The target is a DUF4384 domain-containing protein from Pseudomonadota, a large phylum of bacteria; the chain used here may be only one of its domains. The binder is a nanobody of 120 residues. Every structure and every outcome below is computed by a predictive model, and none has been tested at the bench. Both chains are numbered sequentially from their first residue.

Target sequence: MEKDDTRRAMSYNAAVEAGLEPRTYEFKNVPEGVWAARLDFKVWSNKSAAGHLRCYFTSHADNSRYLLSAFRPTQPGSRRYSPKDDGIDFSQPGLNGQSFLLEVGRTAKGIVSWIGAEFDEDA

Starting binder sequence: QVQLQESGGGLVQAGGSLRLSCAASGSNFDYLEMDWDRQAPGKQRELVATILVNGLTDYADSVKGRFTISRDNAKNTVYLQMNSLKPEDTAVYYCNAEDVNTFDENNDYWGQGTQVTVSS

The site on the target mixes grease and charge. Its exposed hydrophobic side chains include Phe27, Phe41, Leu67, Phe71 and Ile111, and among them sit the positive charges of Lys28, Lys47 and Arg54. In the starting model, the binder answers with acids: Asp30 pairs with target Lys28, Asp35 and Asp108 with Lys47, and Glu33 and Glu98 with Arg54. Its Leu52 and Leu56 (CDR2) and its Val100 and Phe103 (CDR3) cover hydrophobic surface. This design is the first running best.

Trial 1: CDR1 and CDR3 together

The substitutions are p.Asn28Ile in CDR1 and p.Asp99Leu in CDR3. Relative to the running best, the pair is predicted to disfavor complex formation with the target, so the starting design stands. Neither position has a steady target contact before or after, so the contacts do not explain the loss. One inference is that swapping two polar side chains for greasy ones gains nothing where no target surface is there to cover them.

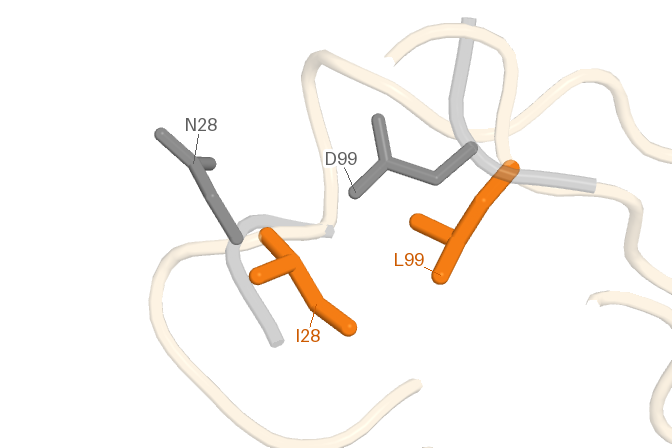
Close-up of p.Asn28Ile and p.Asp99Leu, old side chains in gray and new ones in orange, with no target residue near enough to be drawn in blue. Here and below, any dashes link polar atoms that lie close in one sampled model; the description keeps to bonds found in a majority of the models.

Trial 2: two positions flanking Phe103

The substitutions are p.Thr102Asn and p.Asp104Glu, both in CDR3. The double variant, set against the running best, is a stronger predicted binder of the target, and both changes are carried forward. Thr102 has no steady contact, while Asn102 comes lightly near target Ser11, Tyr12 and Asn13. Asp104 only grazes Ser11; Glu104 packs against it. Nearby, the binder's Val100 gains contact with Phe27 and its Phe103 with Ala9. A better-seated loop is a fair inference, but the two changes cannot be credited separately.

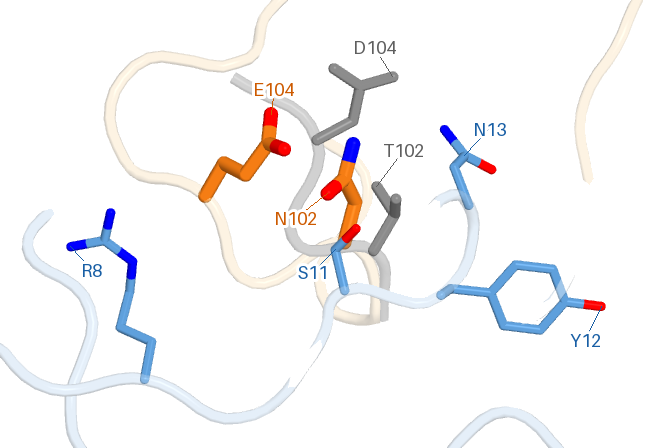
Close-up of p.Thr102Asn and p.Asp104Glu, the old binder laid onto the new pose, with target Arg8, Ser11, Tyr12 and Asn13.

Trial 3: Phe103 to asparagine

The substitution is p.Phe103Asn in CDR3. What happens to predicted binding is that it goes down, and by a large margin; the running best is kept. Phe103 packs on target Ala9, Arg23, Tyr25, Phe41 and Tyr56. Asn103 loses all of that packing and keeps only a hydrogen bond from its own backbone to Arg8. A new hydrogen bond between binder Asp61 and target Thr74 does not make up for it. The likely reason is that a small polar side chain cannot fill a space lined with aromatic rings.

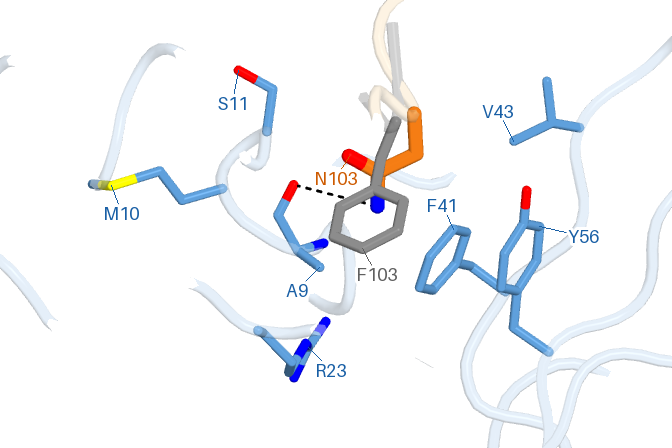
Close-up of p.Phe103Asn, with target Ala9, Met10, Ser11, Arg23, Phe41, Val43 and Tyr56.

Trial 4: Val100 and Glu105

The substitutions are p.Val100Gln and p.Glu105Tyr, both in CDR3. Our model suggests that the pair severely hinders recognition of the target, and neither change is kept. In the running best, Val100 packs on target Phe27, Arg54 and Leu67, and its backbone hydrogen-bonds to Tyr56; Glu105 has only a faint contact with Arg8. The variant's pose is too uncertain to read new contacts from. Polar glutamine in a largely hydrophobic spot is a plausible cause, though Tyr105 may share the blame.

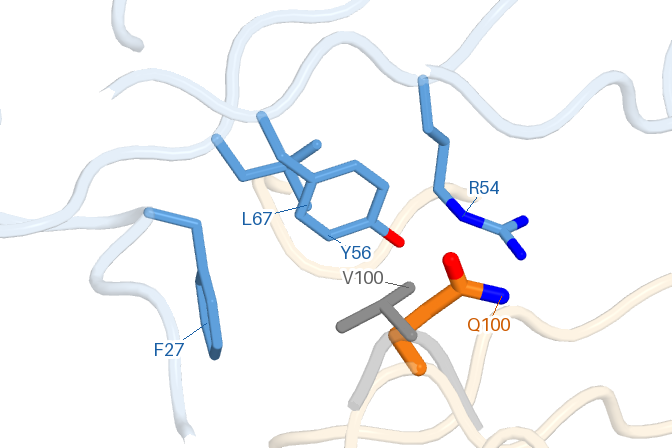
Close-up of p.Val100Gln, the variant laid onto the earlier design's pose, with target Phe27, Arg54, Tyr56 and Leu67.

Trial 5: Asp99 to asparagine

The substitution is p.Asp99Asn in CDR3. Relative to the running best, it is predicted to favor complex formation with the target, and it is carried forward. The side chain has no steady target contact in either form. The change removes a negative charge while staying polar and nearly the same size. Elsewhere, binder Leu56 gains packing on target Phe71, but the contacts do not show how residue 99 would bring that about.

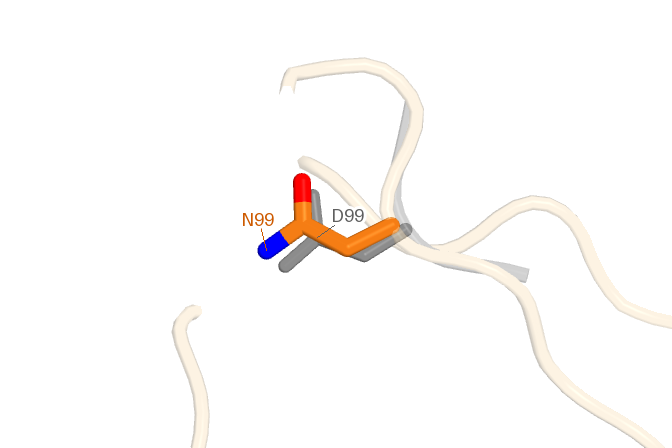
Close-up of p.Asp99Asn, with no target residue near enough to be drawn.

Trial 6: two hydrophobic positions in CDR2

The substitutions are p.Val53Phe and p.Leu56Val. The double variant, set against the running best, is a much weaker predicted binder of the target, and it is dropped. Phe53 keeps Val53's contact with target Phe27 and adds Leu67. Val56, however, loses Leu56's packing on Phe71 and barely reaches Ile111. Binder Leu47 and Thr50 also lose contacts, with Lys47 and Ser48 respectively, while some polar contacts appear elsewhere. The shorter side chain at 56 may leave a gap, but the pair does not show which change does the harm.

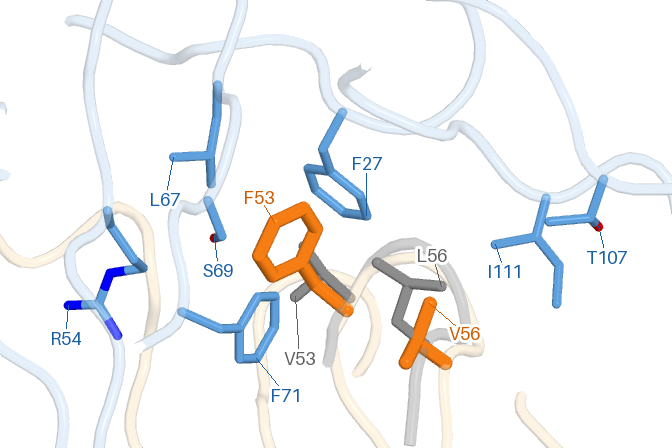
Close-up of p.Val53Phe and p.Leu56Val, with target Phe27, Arg54, Leu67, Ser69, Phe71, Thr107 and Ile111.

Trial 7: Tyr59 and Phe103

The substitutions are p.Tyr59Met, at the edge of CDR2, and p.Phe103Tyr in CDR3. What happens to predicted binding with this pair is that it goes down sharply, so the running best stays. Tyr59 has only a slight contact with target Ala49, and Met59 has none. Phe103 now packs on Ala9, Met10, Ser11, Tyr25, Phe41 and Tyr56, with a backbone hydrogen bond to Arg8; Tyr103 keeps only Ala9, Ser11 and Phe41. The larger loss of contact is at 103, but this trial alone cannot assign the cause.

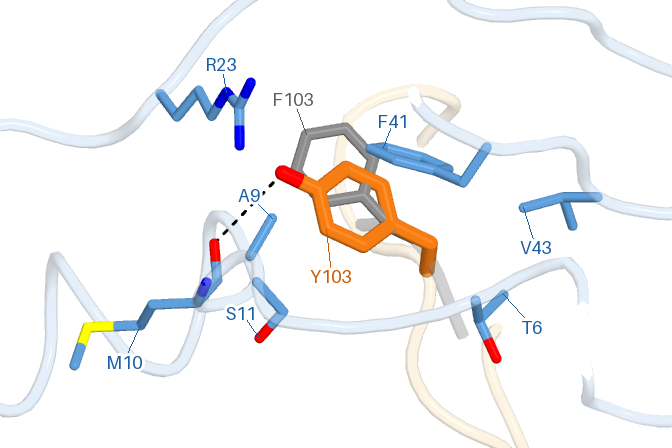
Close-up of p.Phe103Tyr, with target Thr6, Ala9, Met10, Ser11, Arg23, Phe41 and Val43.

Trial 8: Asp35 to tryptophan

The substitution is p.Asp35Trp in CDR1. Our model suggests that it hardly affects recognition of the target, and the running best is left as it is. Asp35 touches target Lys47 lightly; Trp35 packs on it. In exchange, binder Asn96 loses its hydrogen bond to Lys47 and Asp108 its salt bridge with the same lysine. Gain and loss plausibly cancel.

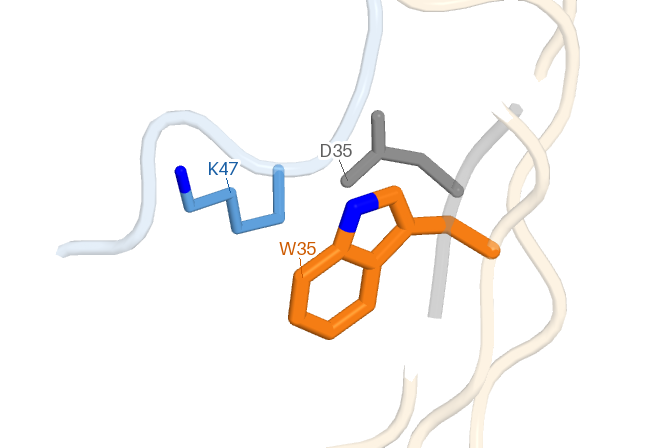
Close-up of p.Asp35Trp, with target Lys47.

Trial 9: Asn101 and Phe103

The substitutions are p.Asn101Asp and p.Phe103Trp, both in CDR3. Relative to the running best, the pair is predicted to disfavor complex formation with the target strongly, and it is not kept. Asn101 bonds backbone to backbone with target Tyr12, packs on Thr24, and hydrogen-bonds through its side chain to the backbone of Tyr25. Asp101 trades these for a salt bridge with Arg23. Trp103 keeps Phe41 and adds Val43, but loses Phe103's other contacts. The whole pose shifts, perhaps because the bulkier ring system does not fit, though the two effects remain tangled.

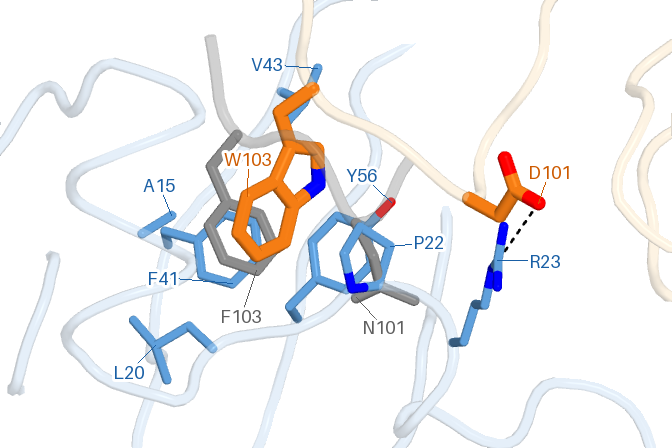
Close-up of p.Asn101Asp and p.Phe103Trp, with target Ala15, Leu20, Pro22, Arg23, Phe41, Val43 and Tyr56.

Trial 10: Val100 and Glu104

The substitutions are p.Val100Pro and p.Glu104Asp, both in CDR3. The double variant, set against the running best, is a far weaker predicted binder of the target, and it is set aside. Yet Pro100 keeps every contact of Val100: Phe27, Arg54 and Leu67, plus the backbone hydrogen bond to Tyr56. Asp104 replaces packing on target Ser11 with a hydrogen bond to it. The contacts do not explain so large a drop.

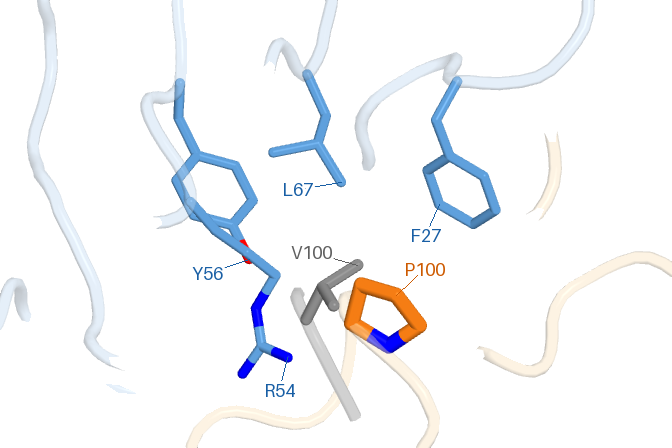
Close-up of p.Val100Pro, with target Phe27, Arg54, Tyr56 and Leu67.

Trial 11: Val100 to phenylalanine

The substitution is p.Val100Phe in CDR3. What happens to predicted binding is that it goes down by a wide margin, and Val100 remains. The model settles on no dependable pose, so only the old contacts can be discussed: packing on target Phe27, Arg54 and Leu67, and the backbone bond to Tyr56. Phenylalanine is hydrophobic too, so size is the likelier problem.

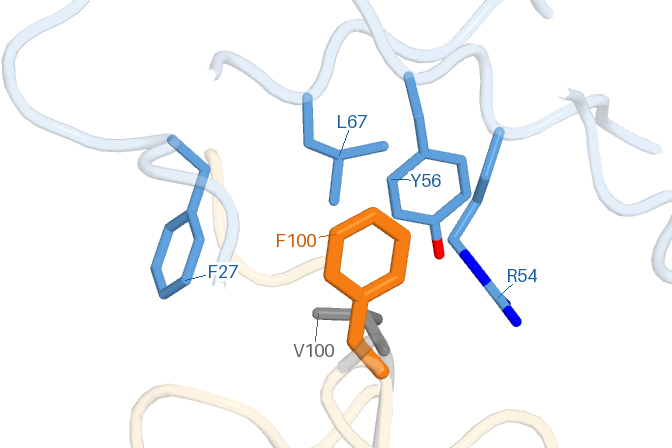
Close-up of p.Val100Phe, the variant laid onto the earlier design's pose, with target Phe27, Arg54, Tyr56 and Leu67.

Trial 12: Phe103 to tyrosine

The substitution is p.Phe103Tyr, this time alone. Our model suggests that it greatly hinders recognition of the target, and Phe103 stays. Tyr103 still packs on target Ala9, Tyr25, Phe41 and Tyr56, and its side chain hydrogen-bonds to the backbone of Arg23. It loses Met10, Ser11 and the backbone bond to Arg8. The added hydroxyl probably costs more than its new bond returns. This also shows that Tyr103 is enough to do serious predicted harm without Met59.

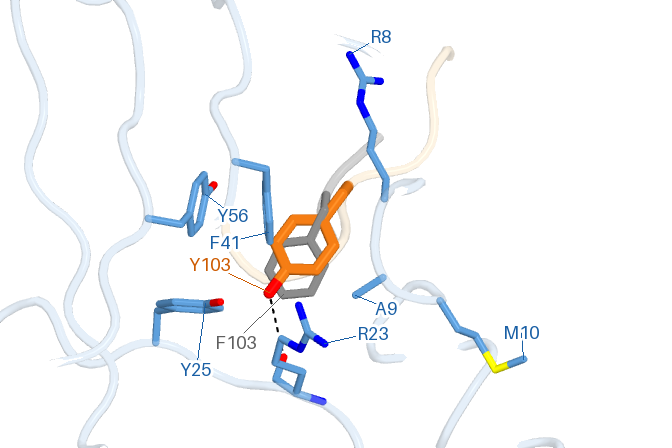
Close-up of p.Phe103Tyr, with target Arg8, Ala9, Met10, Arg23, Tyr25, Phe41 and Tyr56.

Trial 13: Glu98 to threonine

The substitution is p.Glu98Thr in CDR3. Relative to the running best, it is predicted to disfavor complex formation with the target by a large margin, and it is rejected. Glu98 forms a salt bridge with target Arg54; Thr98 makes a hydrogen bond to Lys47 instead. Binder Leu47 also loses its contact with Ala49. The likely cost is an arginine left without one of its opposite charges.

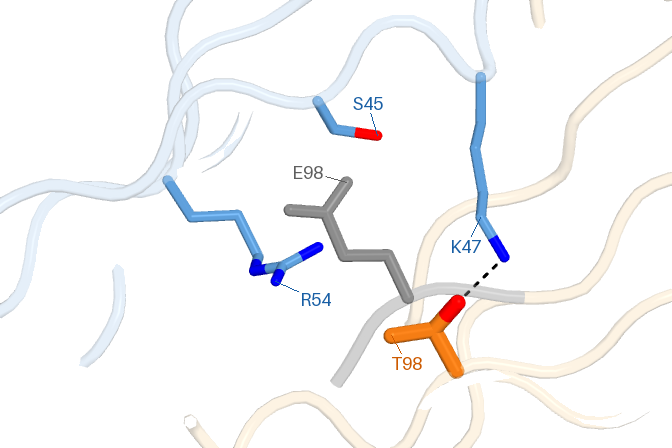
Close-up of p.Glu98Thr, with target Ser45, Lys47 and Arg54.

Trial 14: Asp58 to proline

The substitution is p.Asp58Pro in CDR2. The variant, set against the running best, is a far weaker predicted binder of the target, and Asp58 is retained. Asp58 packs on target Ser48 and Phe71, and its side chain hydrogen-bonds to the backbone of Ala49 and Ala50. Pro58 keeps only a light touch on Ser48, having no polar side-chain group to make those bonds. Binder Leu47, Thr50 and Leu56 each lose a contact as well.

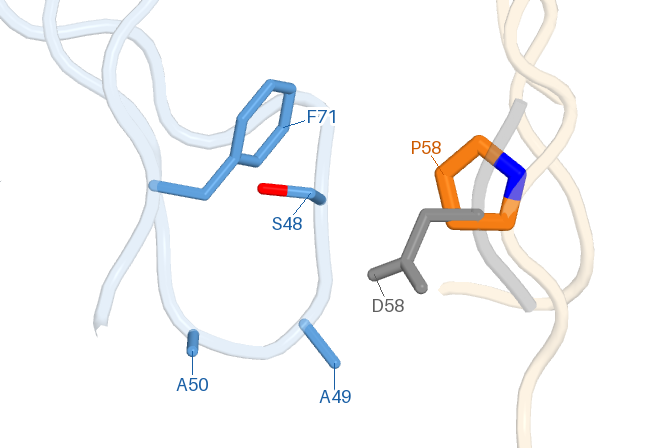
Close-up of p.Asp58Pro, with target Ser48, Ala49, Ala50 and Phe71.

Trial 15: Tyr31 to proline

The substitution is p.Tyr31Pro in CDR1. What happens to predicted binding is that it goes down, plainly but less drastically than in the previous trial, and the running best holds. Tyr31 packs on target Tyr12, Thr24 and Phe27; Pro31 reaches only Phe27. Binder Asp30 gains contact with Phe27, while Leu47 loses Ala49. The smaller, non-aromatic side chain probably covers too little surface.

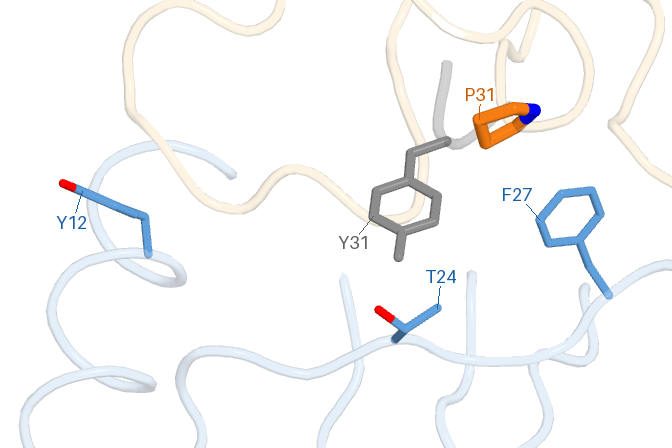
Close-up of p.Tyr31Pro, with target Tyr12, Thr24 and Phe27.

Trial 16: Glu33 to tryptophan

The substitution is p.Glu33Trp in CDR1. Our model suggests that it hinders recognition of the target badly, and Glu33 is kept. Glu33 packs on and hydrogen-bonds to target His52, and forms a salt bridge with Arg54. The variant gives no pose firm enough to interpret. Tryptophan is bulky and carries no charge to offer Arg54, which is a reasonable explanation.

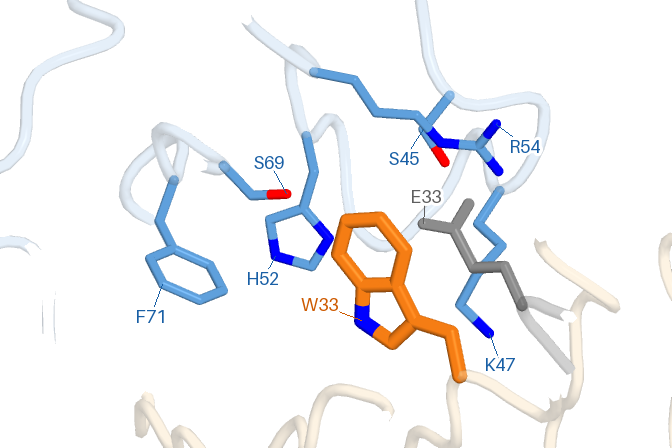
Close-up of p.Glu33Trp, with target Ser45, Lys47, His52, Arg54, Ser69 and Phe71.

Trial 17: Asn102 to arginine

The substitution is p.Asn102Arg in CDR3. Relative to the running best, it is predicted to leave complex formation with the target about unchanged, and Asn102 stays. Asn102 packs on target Asn13 and its side chain hydrogen-bonds to that residue's backbone. Arg102 gives this up and packs on Thr24 instead. One modest contact seems to stand in for another.

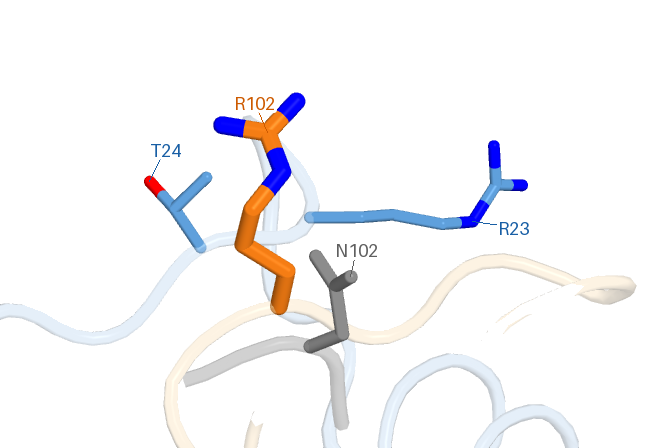
Close-up of p.Asn102Arg, the old binder laid onto the new pose, with target Arg23 and Thr24.

The final design

The overall best is the design reached in trial 5: the starting nanobody with p.Thr102Asn, p.Asp104Glu and p.Asp99Asn. It is predicted to bind far better than the start, and its modelled interface is confident.

Final binder sequence: QVQLQESGGGLVQAGGSLRLSCAASGSNFDYLEMDWDRQAPGKQRELVATILVNGLTDYADSVKGRFTISRDNAKNTVYLQMNSLKPEDTAVYYCNAENVNNFEENNDYWGQGTQVTVSS

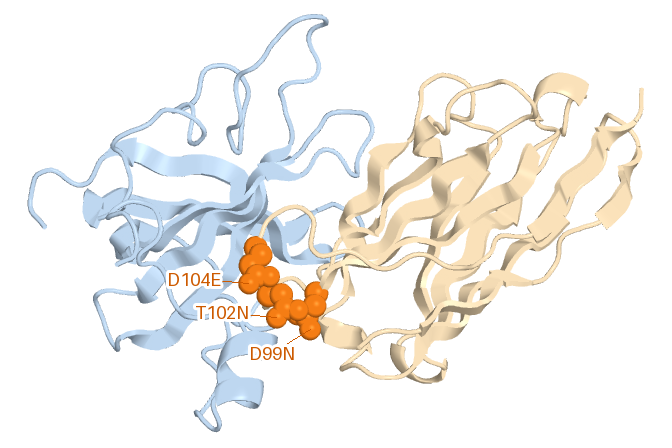
The whole final complex, target in pale blue and binder in pale orange, with the side chains that differ from the start as orange spheres.

What this target wants from a binder

The predictions favor a phenylalanine at 103, set among target Ala9, Met10, Tyr25, Phe41 and Tyr56. Asparagine and tyrosine each fail there alone, and tryptophan fails alongside a second change, so both added polarity and added bulk look risky. Position 100 favors valine against target Phe27, Arg54 and Leu67. Phenylalanine fails there alone; glutamine and proline fail only in pairs, so the case against them is less certain.

Acids matter opposite the target's positive charge. Glu33 and Glu98 both reach Arg54, and replacing either is predicted to be very costly. Asp58 earns its place differently, through hydrogen bonds to the backbone of Ala49 and Ala50. Asp35 is more tolerant, since tryptophan does about as well.

Tyr31 favors a broad aromatic side chain over Tyr12, Thr24 and Phe27. In CDR2, keeping Val53 and Leu56 is the cautious choice, as they were only changed together. Position 102 accepts asparagine or arginine. Glutamate at 104 is favored, though it was only ever changed in company. At 99, away from the target, asparagine is favored over aspartate, while leucine fell short when paired with Ile28. The general advice is to fill the hydrophobic pockets exactly, keep acids facing Arg54, and avoid trading a well-placed side chain for a larger or greasier one on principle.